# Substitutions in an antibody Fv directed at antibiotic biosynthesis monooxygenase

The target is antibiotic biosynthesis monooxygenase from Pseudomonadota.

Target sequence: MPAERILIVGTIRISPGSLERARPAMAAMIHASRKEPGCLAYSYAEDVIEPGLVRVTEIWESHAALSAHFASDHLRQWRESWETIGVRDRRLHAYAIGEAEET

Starting Fv, with heavy chain (HC) and light chain (LC) each numbered sequentially: VH: QVQLVESGGGVVQPGGSLRLSCAASGFTLGDINIHWVRQVPGKGLEWVAIILLELGLTYYADSVQGRFTISRDNSKKTLFLRMNSLRAEDTAVYYCAKEGVSSSQKDYWGQGTLVTVSS VL: DIQMTQSPSTLSASVGDRVTITCRASQGIKDALAWYQQKPGKAPKLLIYKASSLDSGVPSRFSGSGSGTEFTLTITSLQPEDFATYYCQQLRSNYTFGQGTKVEIK

Structure prediction before any mutation:
Amino acid sequence: MPAERILIVGTIRISPGSLERARPAMAAMIHASRKEPGCLAYSYAEDVIEPGLVRVTEIWESHAALSAHFASDHLRQWRESWETIGVRDRRLHAYAIGEAEET
Amino acid sequence: QVQLVESGGGVVQPGGSLRLSCAASGFTLGDINIHWVRQVPGKGLEWVAIILLELGLTYYADSVQGRFTISRDNSKKTLFLRMNSLRAEDTAVYYCAKEGVSSSQKDYWGQGTLVTVSS
Amino acid sequence: DIQMTQSPSTLSASVGDRVTITCRASQGIKDALAWYQQKPGKAPKLLIYKASSLDSGVPSRFSGSGSGTEFTLTITSLQPEDFATYYCQQLRSNYTFGQGTKVEIK
Repeated sequence: MPAERILIVGTIRISPGSLERARPAMAAMIHASRKEPGCLAYSYAEDVIEPGLVRVTEIWESHAALSAHFASDHLRQWRESWETIGVRDRRLHAYAIGEAEET
Repeated sequence: QVQLVESGGGVVQPGGSLRLSCAASGFTLGDINIHWVRQVPGKGLEWVAIILLELGLTYYADSVQGRFTISRDNSKKTLFLRMNSLRAEDTAVYYCAKEGVSSSQKDYWGQGTLVTVSS
Repeated sequence: DIQMTQSPSTLSASVGDRVTITCRASQGIKDALAWYQQKPGKAPKLLIYKASSLDSGVPSRFSGSGSGTEFTLTITSLQPEDFATYYCQQLRSNYTFGQGTKVEIK
């Protein structure tokens, strides 16, 4: 059975004055996600040009791993914090990808 | 009261098509996972398909890949399973089921709708 | 595909008995296993998720154990309402169910 990895890339916006206050919640989400079975990569990175623009990158071993992630308690907790932190303009896309090749 | 209700089952000839509905009652279909699962009467459960509503991603069992398609209406209150090129082995009760989150929300399953593919 | 093998297929028991049902996965699935109860004419009901966690409202007489390839559902004191068919399901890949175990009154 062919296994397709899932790449998720995109952005969210956090109110620029709120990013440092949001760091503990973002870190908790990242750490919990990285412990999930089938999480191959999970990171948030602030854009060096646009304050408050956060780039999201995730790689999942399978759609089942991604499904479990979407049903997780830590994701639910993260979503519940969005209004307080000012998370907005979420734009994520998913791509089916093969295995990584070293370059 | 939170509930999922399937409808649209019936009798169809091999090669025919049907569209099943999964309607939410008591909540709006949002950023959740919804499965379709089927059961041949007197036999076990077989997973059919999933939609990850967070990003609108759909995945299908090999046995139905290319023949079945999940879609949703504009109100986001109803999911559909369109079944094309039906075969005798597709005869089953079809359930839609909301996948619960791991610690705080329950699974919800509909009552099921019977699809009979008979020549 | 990961195959799930349940045993026994049918089990006869009396009220008050301790009942054990097993599932074996053809490949390792860590703890990605759920147990369901199904009564005739009704949809399945989730009992256990993540191999050992009880779903909300499930009586404590139900317990799940195991990891990797071998998993067990135990009912420590069978009640009249527990006569049903039980299914395991792996959630590591394509959500395969075991074939079911019917628990019947002796």

Every structure and every effect on binding described here is computed rather than measured.

## Trial 1

Introduced into the starting Fv, our initial reference, HC L57F and HC S104N produce a predicted loss in binding. They enlarge side chains in CDR-H2 and CDR-H3, respectively. Neither Fv docks convincingly, so we have no contacts to explain the loss, and the reference stays.

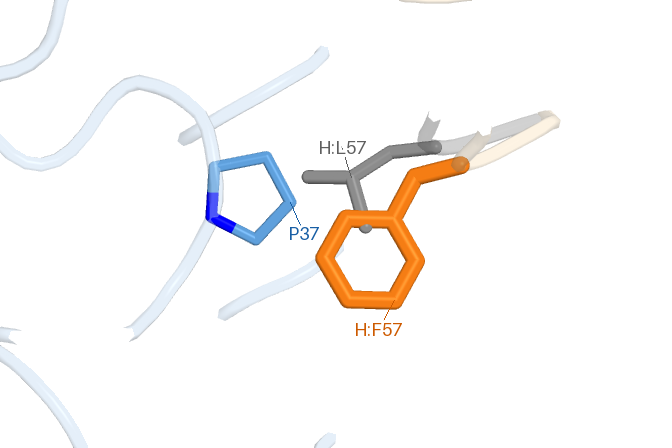
HC L57F near target Pro37, with the earlier binder superposed on the new pose, the old side chain gray, the new one orange and the target blue. Throughout, dashed lines are the polar contacts of just the one model drawn; a bond that most other predictions lack is treated as absent in the text.

## Trial 2

If HC E54Q, HC E99F and LC S93M are made, predicted binding is comparable. The set removes negative charges from CDR-H2 and CDR-H3 and adds nonpolar bulk to CDR-H3 and CDR-L3. The placement on the target remains uncertain, and we keep the starting Fv.

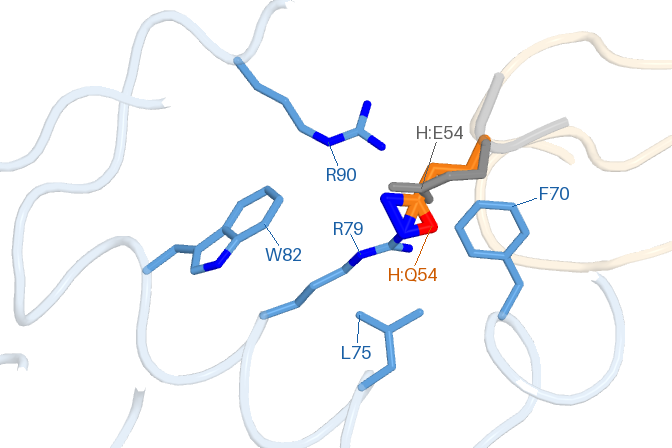
HC E54Q with target Phe70, Leu75, Arg79, Trp82 and Arg90.

## Trial 3

The prediction for HC N33M, HC I50N and LC L91W is reduced affinity. CDR-H1 loses an amide, CDR-H2 gains one, and CDR-L3 takes on a large indole. With no reliable pose before or after, the cause is unclear, and none is kept.

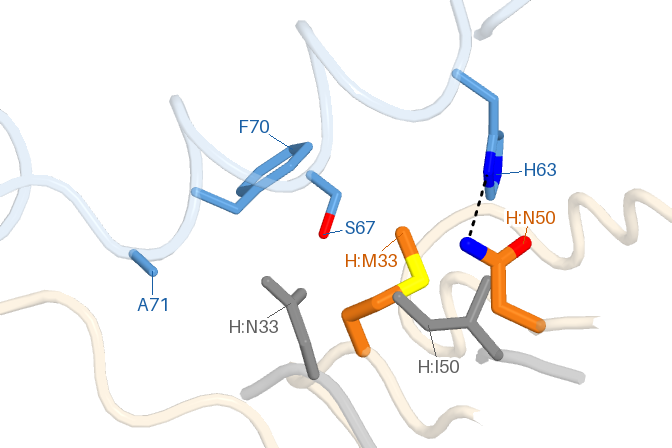
HC N33M and HC I50N with target His63, Ser67, Phe70 and Ala71.

## Trial 4

The variant with HC S102G and LC K30Y behaves in the model as a greatly improved binder, and it docks in a well-defined way. In CDR-H3, HC Gly102 forms a main-chain to main-chain hydrogen bond with Ala71 in a target helix. In CDR-L1, LC Tyr30 lies against Pro37 and hydrogen-bonds to Glu61, both in target loops.

Glycine may let CDR-H3 approach the helix closely, while tyrosine offers a ring for the proline and a hydroxyl for the carboxylate. Since they arrive together, we cannot divide the credit. Both go into the new reference.

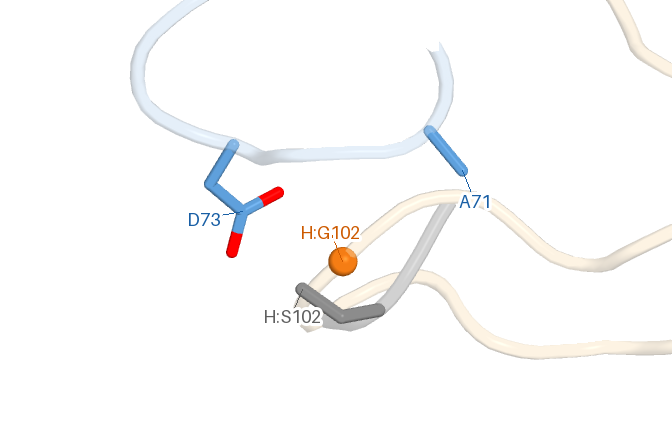
HC S102G with target Ala71 and Asp73.

## Trial 5

Added to this reference, HC Y59F and HC G102S bring a predicted loss in binding. In CDR-H2, HC Phe59 covers target Ile6 and His63 as the tyrosine did. HC Ser102 gives up the main-chain bond and only grazes target Ala71 and Asp73, and HC Ser103 loses its backbone bond to Asp73.

New hydrogen bonds from HC Ser104 to target Arg76 and from LC Tyr95 to target Ser67 apparently do not compensate. The cost could lie in the rearranged loop or the missing hydroxyl, and the reference stands.

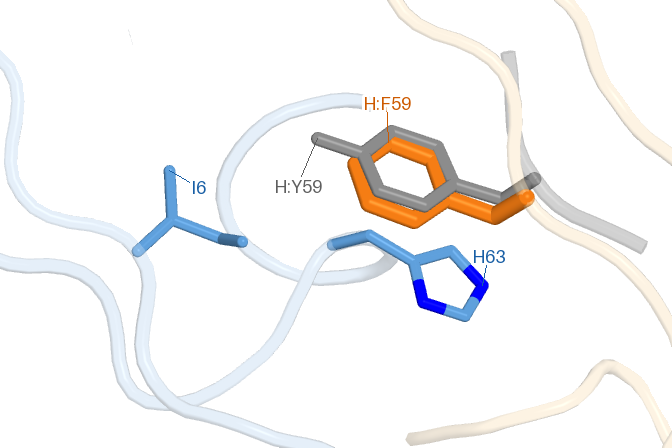
HC Y59F with target Ile6 and His63.

## Trial 6

With HC G102S and HC S103A, binding is expected to be comparable. The main-chain bond to target Ala71 again disappears, leaving HC Ser102 brushing Ala71, Asp73 and Arg76. HC Ala103 retains neither of the serine's hydrogen bonds to target Asp73.

The contacts do not explain why this costs so little. It does suggest that HC Gly102 is dispensable in some settings, which points tentatively to LC Tyr30 in trial 4 and HC Y59F in trial 5. The reference is unchanged.

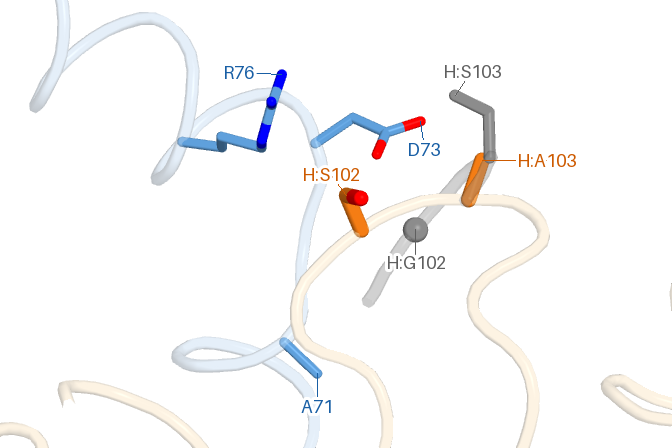
HC G102S and HC S103A with target Ala71, Asp73 and Arg76.

## Trial 7

HC L57M with HC S104T is predicted to reduce affinity. HC Leu57 rests on Ala94 in a target strand, and the longer methionine also reaches Ile6. HC residue 104 has no persistent contact as either serine or threonine.

Meanwhile, HC Trp47 loses its packing against target His63, which may outweigh the methionine's extra reach. We keep neither substitution.

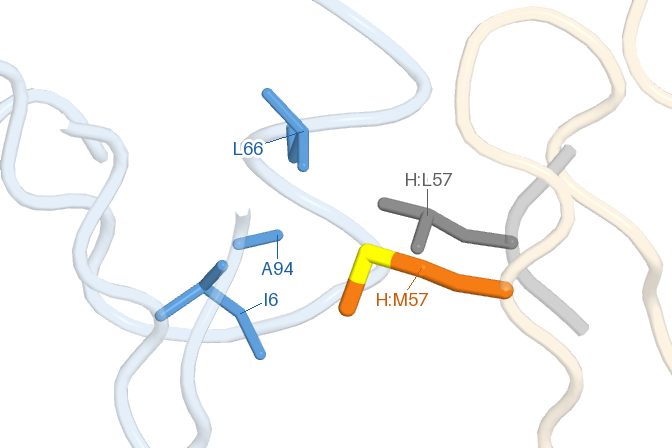
HC L57M with target Ile6, Leu66 and Ala94.

## Trial 8

The variant carrying HC E99L, HC S103A and LC L91I is modelled as a compromised binder. Leucine cannot replace the hydrogen bond from HC Glu99 to target Ser67, and alanine again loses the bonds to target Asp73. LC residue 91 only skims target Ala64 with either side chain.

HC Gln105 picks up a bond to the backbone of target Ala71, but HC Gly102 loses its own. Stripping several polar contacts from CDR-H3 at once plausibly explains the decline, and the reference stays.

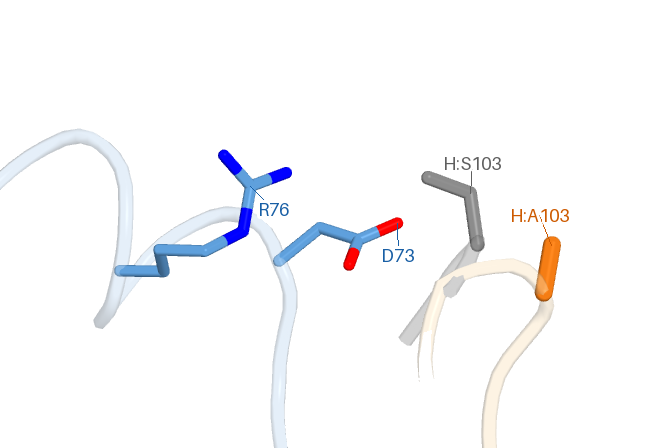
HC S103A with target Asp73 and Arg76.

## Trial 9

Introduced together, HC E54T, HC Y59N and HC S104T produce a large predicted loss in binding. HC Glu54 lies against target Phe70 and forms salt bridges with Arg79 and Arg90, whereas the short, neutral threonine keeps only the Phe70 contact. HC Asn59 still meets target His63 but no longer covers Ile6, and both HC Trp47 and LC Tyr95 lose their packing on His63.

HC Thr104 gains a hydrogen bond to target Arg76, and LC Tyr95 one to Ser67. These seem a poor exchange for two salt bridges and much of the aromatic packing, and the set is dropped.

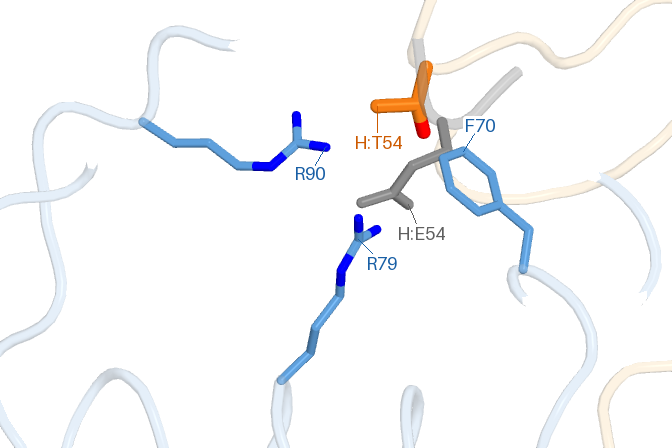
HC E54T with target Phe70, Arg79 and Arg90.

## Trial 10

If HC E99M, HC G102S and LC R92Y are made, predicted binding is far poorer, and the Fv no longer settles into a credible pose. In the reference, HC Glu99 bonds to target Ser67 and HC Gly102 to Ala71. LC Arg92, in CDR-L3, makes a salt bridge with target Glu61 and a backbone hydrogen bond with Ser62.

Tyrosine cannot supply that positive charge. Since HC G102S was tolerated in trial 6, the lost arginine is a reasonable suspect, though it is not tested alone. The reference is retained.

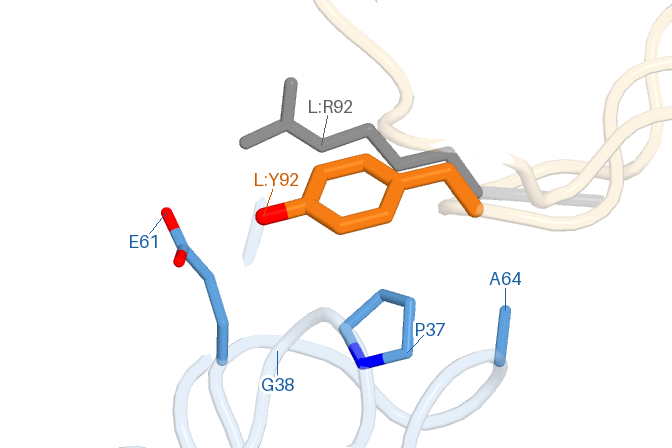
LC R92Y with target Pro37, Gly38, Glu61 and Ala64.

## Trial 11

For HC Y59F, HC G100A and HC S104V, the prediction is sharply reduced affinity. HC Phe59 preserves the packing on target Ile6 and His63, and HC Val104 gains contact with Ser67 and Ala68. HC Ala100 loses the glycine's light touch on target Ala71.

Three backbone-mediated hydrogen bonds also go: HC Asn33 to target Ser67, HC Gly102 to Ala71, and HC Ser103 to Asp73. This looks like a displacement of the loops along the helix, and nothing is carried forward.

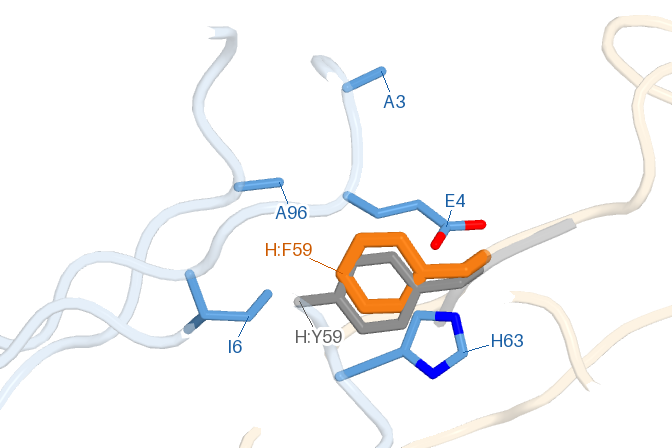
HC Y59F with target Ala3, Glu4, Ile6, His63 and Ala96, with the earlier binder superposed on the new pose.

## Trial 12

The HC Y59F and HC G100S variant behaves in the model as a severely compromised binder. The ring at HC position 59 keeps its partners, but HC Ser100 has no lasting target contact, and HC Ser103 loses both bonds to target Asp73.

Alanine and serine at HC position 100 both coincide with lost bonds farther along CDR-H3, so the loop may need a conformation that glycine allows. HC Y59F accompanies both, however, and may share the cost. The reference stands.

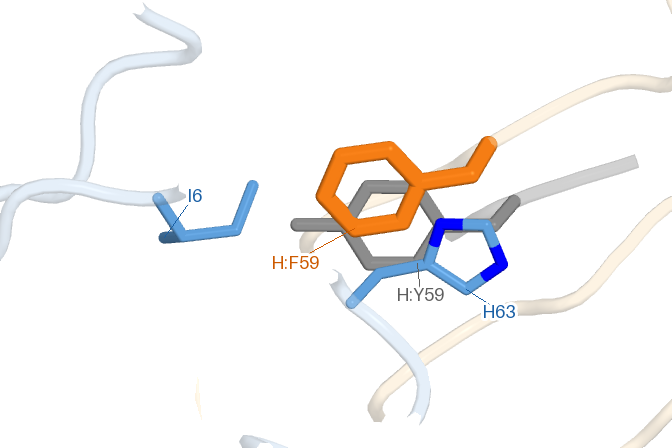
HC Y59F with target Ile6 and His63.

## Trial 13

Placed in the reference, HC L57D and HC G100L cause a large predicted loss in binding, and the docking becomes unreliable. Aspartate puts a charge where HC Leu57 made a nonpolar contact with target Ala94. Leucine adds bulk where HC Gly100 just met target Ala71.

Either could be disruptive, and the result fits a need for glycine at HC position 100 even with HC Tyr59 intact. Both are discarded.

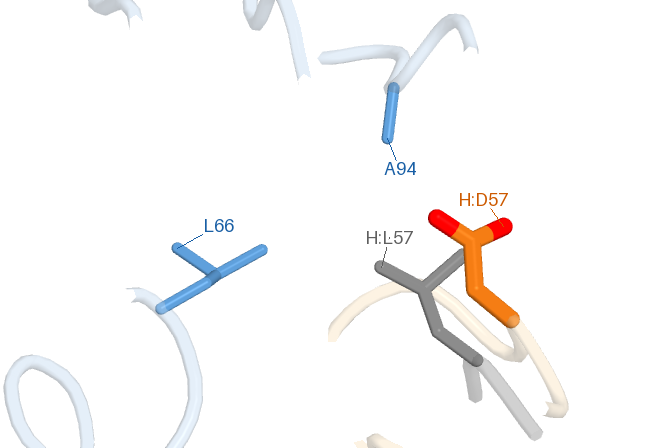
HC L57D with target Leu66 and Ala94.

## Trial 14

With HC S104Y and LC S93D, binding is expected to be far poorer. HC Tyr104 makes glancing contact with target Ala68 and Ala71, where serine had no consistent partner. LC Asp93 keeps the serine's marginal contacts with target Ala3 and Ala64 and adds equally faint ones with Ser62 and His63.

HC Ser103 loses both bonds to target Asp73, but that was tolerated in trial 6 and cannot easily explain the whole drop. The new carboxylate, which finds no salt bridge, may contribute. We keep the reference.

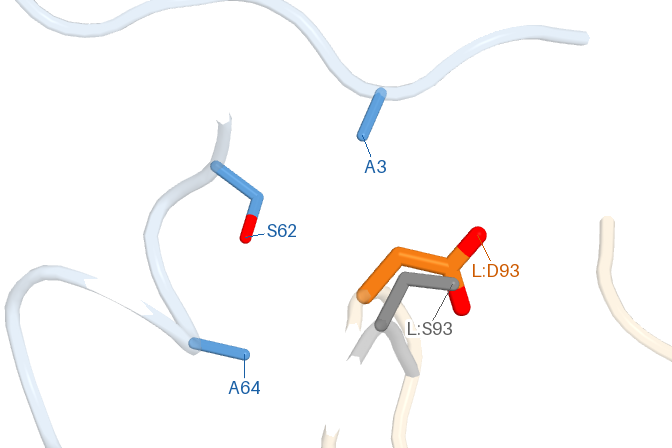
LC S93D with target Ala3, Ser62 and Ala64.

## Trial 15

HC L52M, HC L55M and LC A32V together are predicted to enhance affinity. In CDR-H2, HC Met52 keeps the leucine's packing on target Leu66, Ser67 and Phe70 and adds His63. HC Met55 keeps target Phe70 and Leu92 and extends to Ile8 and His93 on the strands. In CDR-L1, LC Val32 reaches target Pro37, with which alanine had no steady contact.

LC Tyr95 gains a hydrogen bond to target Ser67, while HC Asn33 loses one but still bonds to that residue's backbone. Flexible methionines and a slightly larger valine probably fill the interface better, although their contributions cannot be separated. All three enter the new reference.

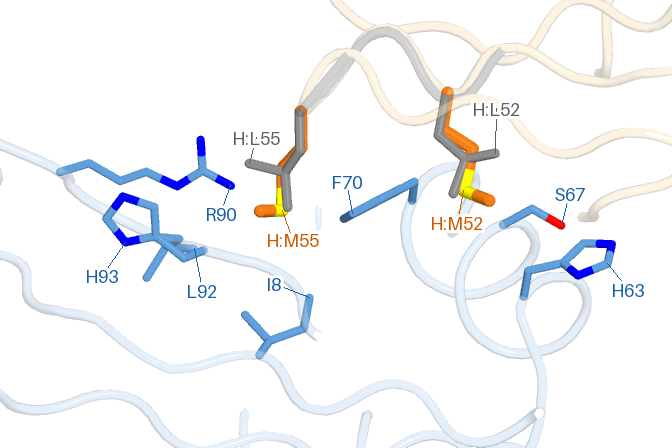
HC L55M and HC L52M with target Ile8, His63, Ser67, Phe70, Arg90, Leu92 and His93.

## Trial 16

The variant with HC G30S, HC E99M and LC D31N is modelled as equivalent to the reference. HC position 30 and LC position 31 make no stable target contact before or after. HC Glu99 now only grazes target Ser67, so methionine has little to lose there, and HC Ser104 gains a hydrogen bond to target Asp73.

The tolerance of HC E99M adds to the suspicion on LC R92Y in trial 10, although the background differs. The reference is unchanged.

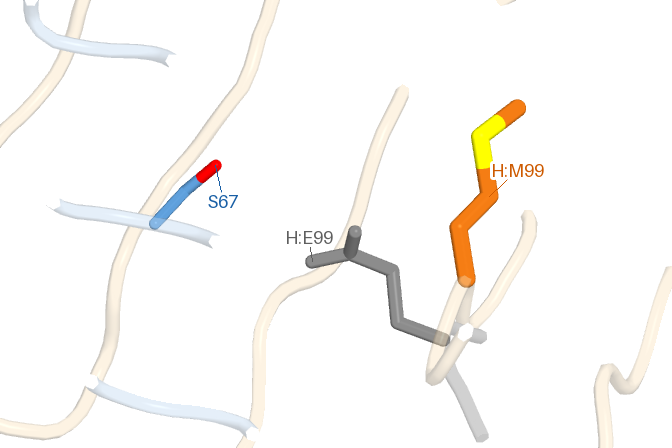
HC E99M with target Ser67.

## The resulting Fv and what the target favors

The best design is that of trial 15, carrying HC L52M, HC L55M, HC S102G, LC K30Y and LC A32V. It has a confidently modelled interface and is predicted to bind far better than the starting Fv.

Final sequence: VH: QVQLVESGGGVVQPGGSLRLSCAASGFTLGDINIHWVRQVPGKGLEWVAIIMLEMGLTYYADSVQGRFTISRDNSKKTLFLRMNSLRAEDTAVYYCAKEGVGSSQKDYWGQGTLVTVSS VL: DIQMTQSPSTLSASVGDRVTITCRASQGIYDVLAWYQQKPGKAPKLLIYKASSLDSGVPSRFSGSGSGTEFTLTITSLQPEDFATYYCQQLRSNYTFGQGTKVEIK

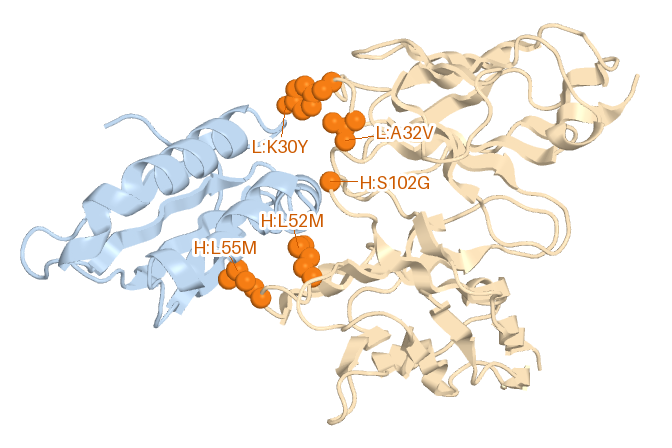
The whole final complex, with the target pale blue, the Fv pale orange and the side chains that differ from the start as orange spheres.

The predictions favor nonpolar coverage of the target's helical face from His63 to Phe70 and its neighboring strands. HC Met52 and HC Met55 supply flexible packing, HC Leu57 meets target Ala94, and HC Tyr59 spans target Ile6 and His63. Target Pro37 suits the ring of LC Tyr30 and the small hydrophobic LC Val32.

Around this packing, they favor complementary charges: an acid at HC position 54 for target Arg79 and Arg90, and a base at LC position 92 for target Glu61. Hydrogen bonds complete the site, from LC Tyr30 to target Glu61, LC Asn94 to His63, HC Asn33 and LC Tyr95 to Ser67, and the HC Gly102 backbone to Ala71.

The predictions argue against removing either charge, replacing HC Gly100 or HC Tyr59, or placing aspartate at HC position 57 or LC position 93. No variant with a larger residue at HC position 104 fares well either. Because every substitution is tested alongside others, these preferences remain inferences.